# Designing a minibinder for a MORN repeat protein

The binder covers a surface of β-strands and adjoining loops, rich in aromatic side chains, on a MORN repeat-containing protein from Stramenopiles. None of these binders has been made or tested; structures and outcomes alike are computed.

Target sequence: MGKSKKEPEPEIEPEVEPEPEPEPEPEPVLQRGTGTFTFSDGSTYVGEWSELSPSPKIKSGQGTFKSGPESYTGTWENDMMNGQGTQTFATGATYTGSFENNLYSGEGIYTWPDKCTYEGGWKDSKMHGFGVYKDGEGVEFKGQFFNGKYNNGRAFVSLR

Starting binder, 92 residues: MSEEIVEMAFEVLREELAKYGYTVELSEEDVEQKSPTKWVAKGYAVKNGKRMPLTVLMLYAPELKVLLVIAFSPEIDVHIDPIDMESPEEQQ

Modelled complex:
Amino acid sequence: MGKSKKEPEPEIEPEVEPEPEPEPEPEPVLQRGTGTFTFSDGSTYVGEWSELSPSPKIKSGQGTFKSGPESYTGTWENDMMNGQGTQTFATGATYTGSFENNLYSGEGIYTWPDKCTYEGGWKDSKMHGFGVYKDGEGVEFKGQFFNGKYNNGRAFVSLR
Amino acid sequence: MSEEIVEMAFEVLREELAKYGYTVELSEEDVEQKSPTKWVAKGYAVKNGKRMPLTVLMLYAPELKVLLVIAFSPEIDVHIDPIDMESPEEQQ
Repeated sequence: MGKSKKEPEPEIEPEVEPEPEPEPEPEPVLQRGTGTFTFSDGSTYVGEWSELSPSPKIKSGQGTFKSGPESYTGTWENDMMNGQGTQTFATGATYTGSFENNLYSGEGIYTWPDKCTYEGGWKDSKMHGFGVYKDGEGVEFKGQFFNGKYNNGRAFVSLR
Repeated sequence: MSEEIVEMAFEVLREELAKYGYTVELSEEDVEQKSPTKWVAKGYAVKNGKRMPLTVLMLYAPELKVLLVIAFSPEIDVHIDPIDMESPEEQQ
């Protein structure tokens, strides 16, 4: 059975109900690419983008955004940090882990400027669930964190 | 800022250790700042007339506005949940 396209607008018909007339214009085309962008405030983005005309390009895919001493390198979706990435702050602190719509979520590591760390669960950019703090001497402190409630943990090495 | 952080940490610590029958002997004068975001205090936890050494680590993550308070001693081992410095219900 071939495909037929009775093309000839039989055109002429007569009757019909006011059918939706949305003889639409050509549908917008999603475009993707990579690029380097400098914004008026001096910040930059280098990475993947998408564009669904007539809307402007948005960050989408892998990329790096920098604003002064602060940066984010990782996955973007809809102009938001989303997926795996690393954010660096002006203080030198960092967060490496999962992001959901610009917020820390899932598993991640916050590193203080002196390289001490907290590794554990996150929800809405707050520490959540089981986590481990390590200082620069390798001393670990483990515990449960959720909704701001204390859970038992313990020190493994005494201070000197 | 350091005074405010230390005061909040001490308040939370006293409340938590009181649940286990301890009274905390710590003074803000006994606090040593190790970095812009870290402080150490040494003092005592007291229960039933016994004074036991207590070390308190106070760790601030300014980008998250979270204060982590960890207290430890040979005879007690207590972790205190991160303090939310921006909680909508800022009770402390």

Each trial changes binder residues in the baseline, the best design so far.

## Trial 1

Leu59 rests against target Tyr133, while Glu63 touches target Phe89 and hydrogen-bonds to Thr91 and Tyr110. How does Leu59→Tyr + Glu63→Met fare against the baseline?

Prediction: Far worse, with no reliable placement on the target. Methionine cannot reproduce glutamate's hydrogen bonds, though the bulkier tyrosine may also contribute.

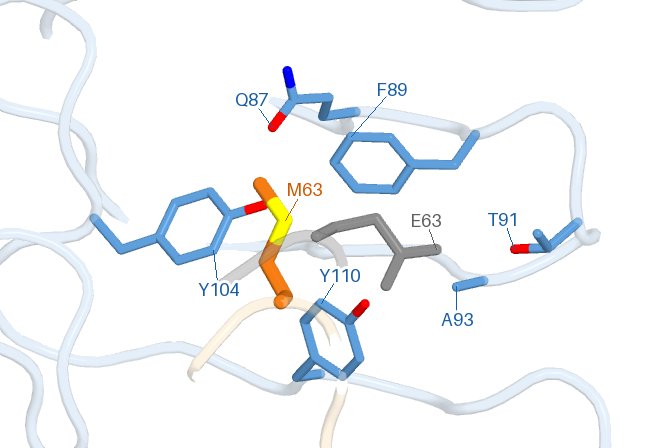
Glu63→Met, with the old side chain gray, the new orange, and target residues including Phe89, Thr91 and Tyr110 blue. Here and below, any dashes link polar atoms that lie close in one sampled model; the description keeps to bonds found in a majority of the models.

## Trial 2

Lys38 forms a salt bridge with target Asp114; Asp77 has no stable partner. Does Lys38→Ile + Asp77→Glu reduce the binder's hold?

Prediction: Yes, the expected hold weakens, and the binding arrangement is uncertain. Losing the salt bridge is the likelier cause.

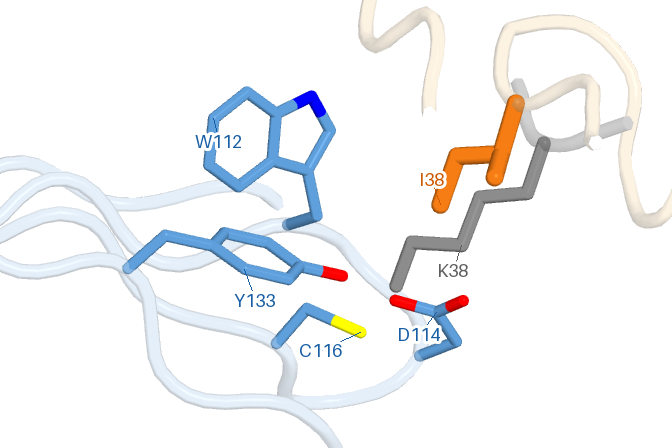
Lys38→Ile near target Trp112, Asp114 and Tyr133.

## Trial 3

Lys38→Ile alone replaces the strand residue paired with target Asp114. Which binds more tightly, variant or baseline?

Prediction: The baseline is expected to. The variant has no dependable placement, so this change suffices to do harm, probably by removing the charge pairing.

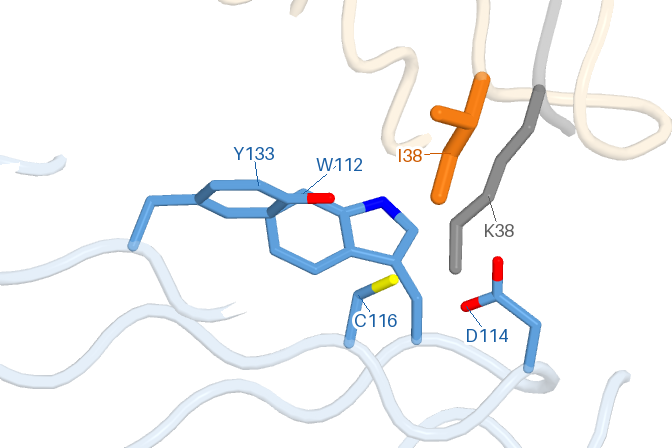
Lys38→Ile beside target Asp114 and Cys116.

## Trial 4

Helix residue Glu16 makes no lasting contact, while strand residue Ile70 lies against target Tyr133 and Phe141. How does Glu16→Asp + Ile70→Glu fare?

Prediction: Worse than the baseline, with the complex poorly defined. Burying a carboxylate against aromatic rings is probably costly.

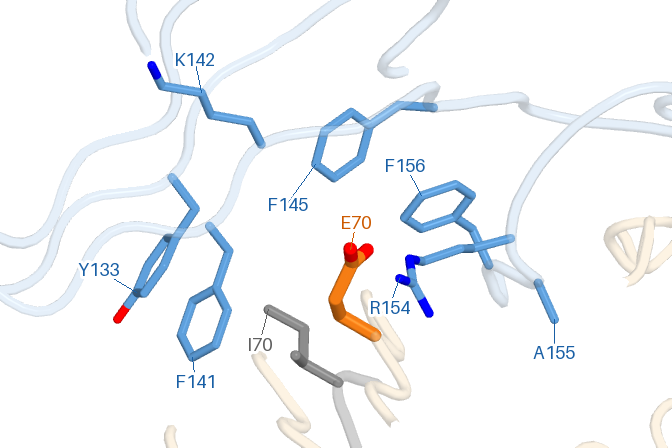
Ile70→Glu near target Tyr133, Phe141 and Phe145.

## Trial 5

In the binder's loops, Leu64 nestles among target Tyr104, Tyr110 and Trp122, and Pro82 meets target Met127 and Phe145. Does Leu64→Asn + Pro82→Ile loosen the hold?

Prediction: Yes, the computed hold loosens, and new contacts cannot be assigned. Polar asparagine may suit the aromatic cluster poorly, or the other loop may miss proline's rigidity.

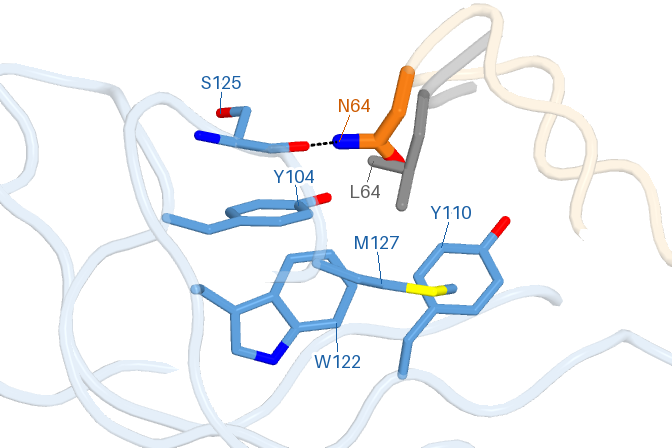
Leu64→Asn among target Tyr104, Tyr110 and Trp122.

## Trial 6

Glu16 lacks a steady partner, and Ala61 sits against target Tyr110 and Trp112. Which binds more tightly, Glu16→Met + Ala61→Trp or the baseline?

Prediction: The baseline is favored, and the variant finds no convincing fit. Tryptophan may be too large for alanine's space.

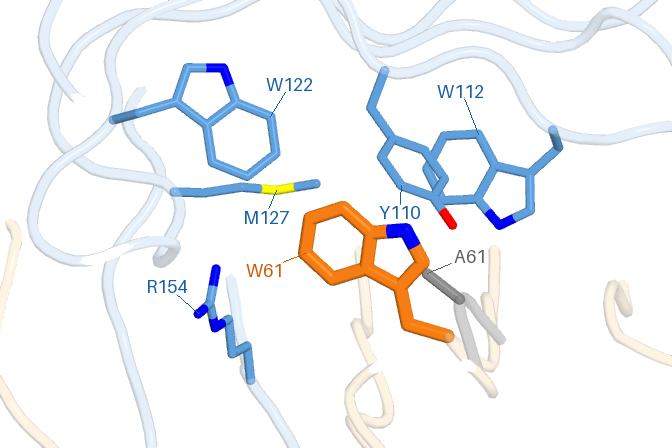
Ala61→Trp near target Tyr110 and Trp112.

## Trial 7

Ile70 contacts target Tyr133 and Phe141; loop residue Asp81 only grazes target Gln144, Phe145 and Phe146. How does Ile70→Thr + Asp81→Glu fare?

Prediction: About equally, so the baseline stays. The binder shifts, Thr70 retains only target Phe141, and Glu81 lies against target Arg154, their backbones hydrogen-bonded. Contacts gained here and elsewhere may offset the lost packing.

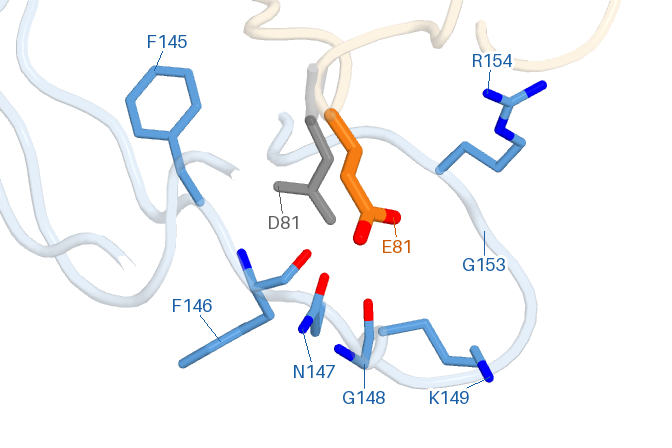
Asp81→Glu near target Phe145, Phe146 and Arg154.

## Trial 8

Strand residue Leu59 touches target Tyr133, while Asp81 skims target Gln144 through Phe146. Does Leu59→Pro + Asp81→Gln reduce the hold?

Prediction: No, the modelled hold becomes far firmer, and both changes enter the baseline. The binder repositions, with Pro59 against target Trp112 and Tyr133, and Ile80 reaching target Phe145. Gln81 has no consistent contact.

Proline often disrupts strands, but here its compact ring may fit well against the aromatic faces. Removing the charge at position 81 could also help; neither change is isolated.

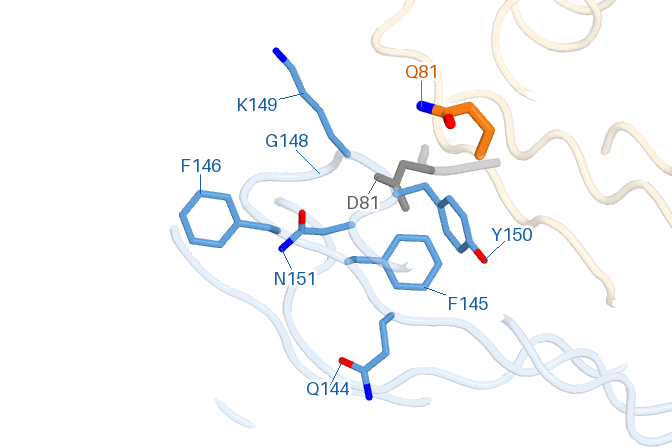
Asp81→Gln near target Gln144, Phe145 and Phe146.

## Trial 9

Glu63 touches target Phe89 and hydrogen-bonds to Thr91 and Tyr110; Pro82 now rests on target Phe145. Which binds more tightly, Glu63→Phe + Pro82→Ile or the baseline?

Prediction: The baseline, by a large computed margin. The binder shifts, Phe63 lands on target Trp112 and Tyr133, and Ile82 disengages. Binder Asp84 also loses its salt bridge to target Lys126. The new aromatic contacts apparently cannot replace the lost anchors.

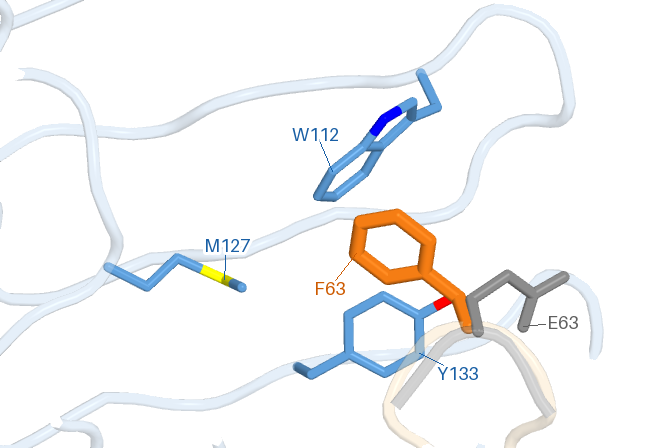
Glu63→Phe near target Trp112, Met127 and Tyr133, with the old binder laid onto the new pose.

## Trial 10

Pro59 lies against target Trp112 and Tyr133, and Leu68, on the next strand, against target Met127. How does Pro59→Glu + Leu68→Lys fare?

Prediction: Far worse, leaving no trustworthy picture of the complex. Both changes bring charge into largely nonpolar contacts, where shedding water is probably expensive.

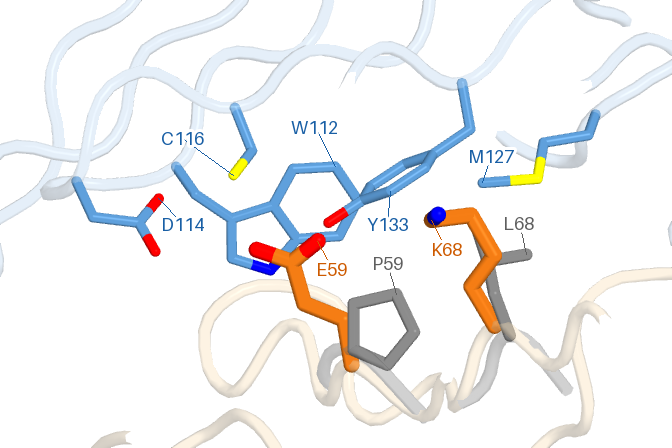
Pro59→Glu + Leu68→Lys near target Trp112, Met127 and Tyr133, with the variant laid onto the baseline's pose.

## Trial 11

Ala61 meets target Tyr110 and Trp112, while strand residue Phe72 covers target Phe141 and Leu159. Does Ala61→Asp + Phe72→Thr weaken the hold?

Prediction: Yes, the expected hold is far weaker. Asp61 touches and hydrogen-bonds to both of alanine's partners, but Thr72 keeps only Phe141. Binder Pro59 and Tyr60 lose their contacts with target Trp112, and Glu63 its bond to target Thr91. The new bonds seemingly cannot repay disturbed neighbors and reduced packing.

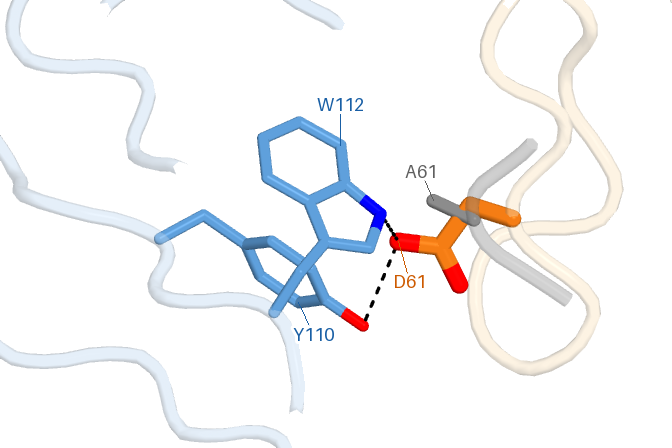
Ala61→Asp beside target Tyr110 and Trp112.

## Trial 12

Ile70 sits against target Tyr133 and Phe141. Which binds more tightly, Ile70→Phe or the baseline?

Prediction: The variant is expected to, and becomes the baseline. Phe70 keeps both partners and adds target Phe145, suggesting that its larger ring fills this aromatic patch better. As the binder shifts, its helix residues Glu16 and Tyr20 reach target Ala155 and Val157, respectively. Binder Leu57 trades target Phe141 for Tyr133, and Ile80 leaves target Phe145.

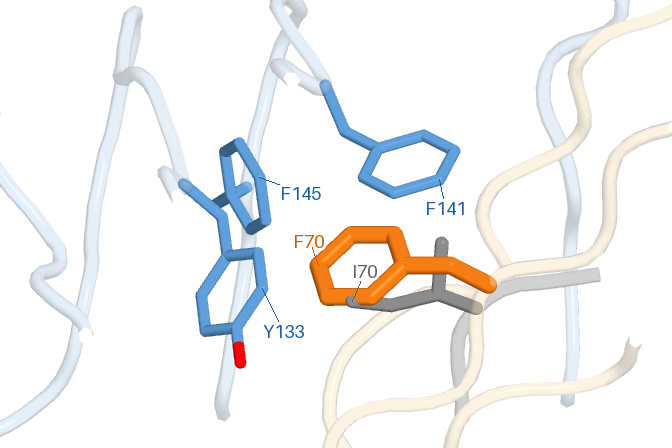
Ile70→Phe among target Tyr133, Phe141 and Phe145.

## Trial 13

Helix residue Leu17 has no regular target contact; Glu63 still engages target Phe89, Thr91 and Tyr110. How does Leu17→Lys + Glu63→Gln fare?

Prediction: Far worse, with the binder's position unresolved. The target's hydroxyl groups may prefer a carboxylate to an amide, or lysine may disturb the binder's own fold.

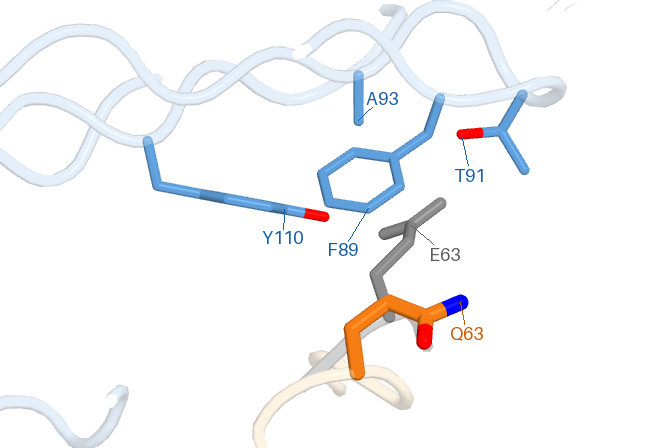
Glu63→Gln near target Phe89, Thr91 and Tyr110, with the variant laid onto the baseline's pose.

## Trial 14

Phe70 contacts target Tyr133, Phe141 and Phe145. Binder Asp77 now touches target Phe141, pairs backbones with Ser158 and forms a salt bridge with Arg160. Does Phe70→Asp + Asp77→Thr reduce the hold?

Prediction: Yes, the computed hold falls sharply. Asp70 keeps only target Phe141, and Thr77 only the backbone bond. Lost aromatic packing and the missing salt bridge could both matter.

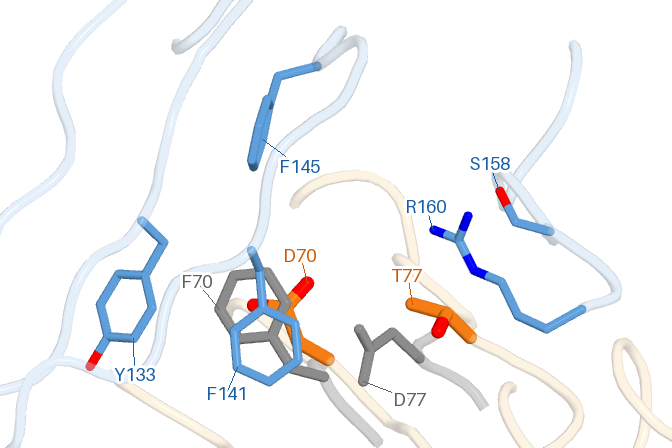
Phe70→Asp + Asp77→Thr near target Tyr133, Phe141, Phe145, Ser158 and Arg160.

## Trial 15

Strand residue Ile80 lightly brushes target Arg154 and Ala155. Which binds more tightly, Ile80→Ala or the baseline?

Prediction: The baseline is expected to. Ala80 makes no lasting contact, and binder Ser73 loses its backbone hydrogen bond to target Arg160. Isoleucine's faint contacts hardly explain this; it may support the binder's local structure.

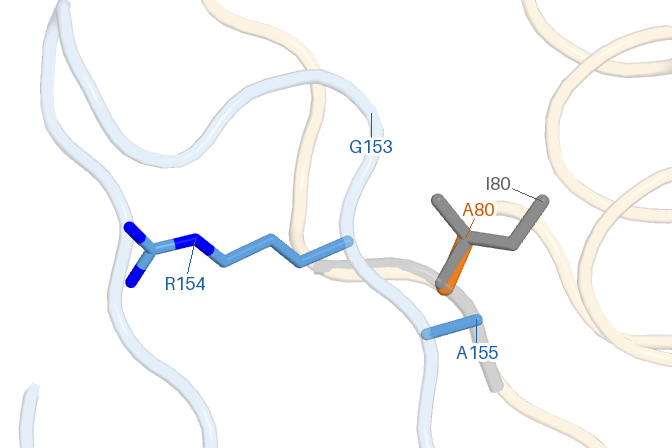
Ile80→Ala near target Gly153, Arg154 and Ala155.

## What the target wants

The best design carries Leu59→Pro + Ile70→Phe + Asp81→Gln. It is predicted to bind far better than the start, with a confidently modelled interface.

Final sequence: MSEEIVEMAFEVLREELAKYGYTVELSEEDVEQKSPTKWVAKGYAVKNGKRMPLTVLMPYAPELKVLLVFAFSPEIDVHIQPIDMESPEEQQ

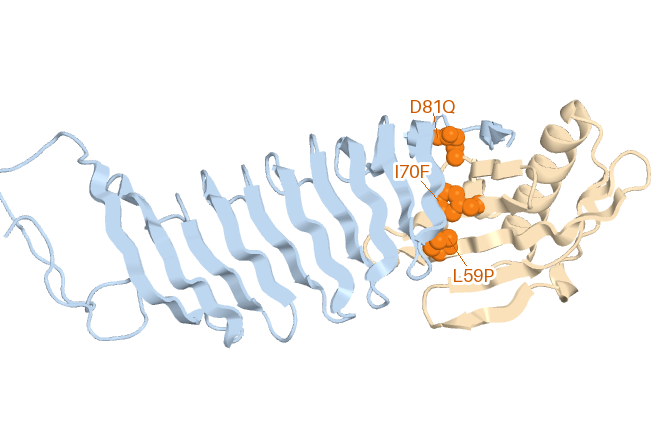
The final complex, with the target pale blue, the binder pale orange and side chains that differ from the start as orange spheres.

The predictions favor nonpolar side chains sized to the target's aromatic surface. The clearest case is binder Phe70, against target Tyr133, Phe141 and Phe145. Paired changes also point to compact Pro59 and Ala61 beside target Trp112, and to keeping binder Leu64, Leu68, Phe72 and Pro82. Isoleucine is preferred to alanine at position 80.

Around this center, they favor keeping polar anchors: positive Lys38 for target Asp114 and, less directly, acidic Glu63 for target Thr91 and Tyr110, Asp77 for target Arg160, and Asp84 for target Lys126. In the final model, binder Glu75, Asp77, His79 and Gln81 also pair backbones with target Arg160, Ser158, Phe156 and Arg154, respectively.

The predictions disfavor removing Lys38's charge. With less certainty about each individual change, they also argue against replacing Glu63, adding bulk at position 61, or placing charges at binder positions 59, 61, 68 and 70.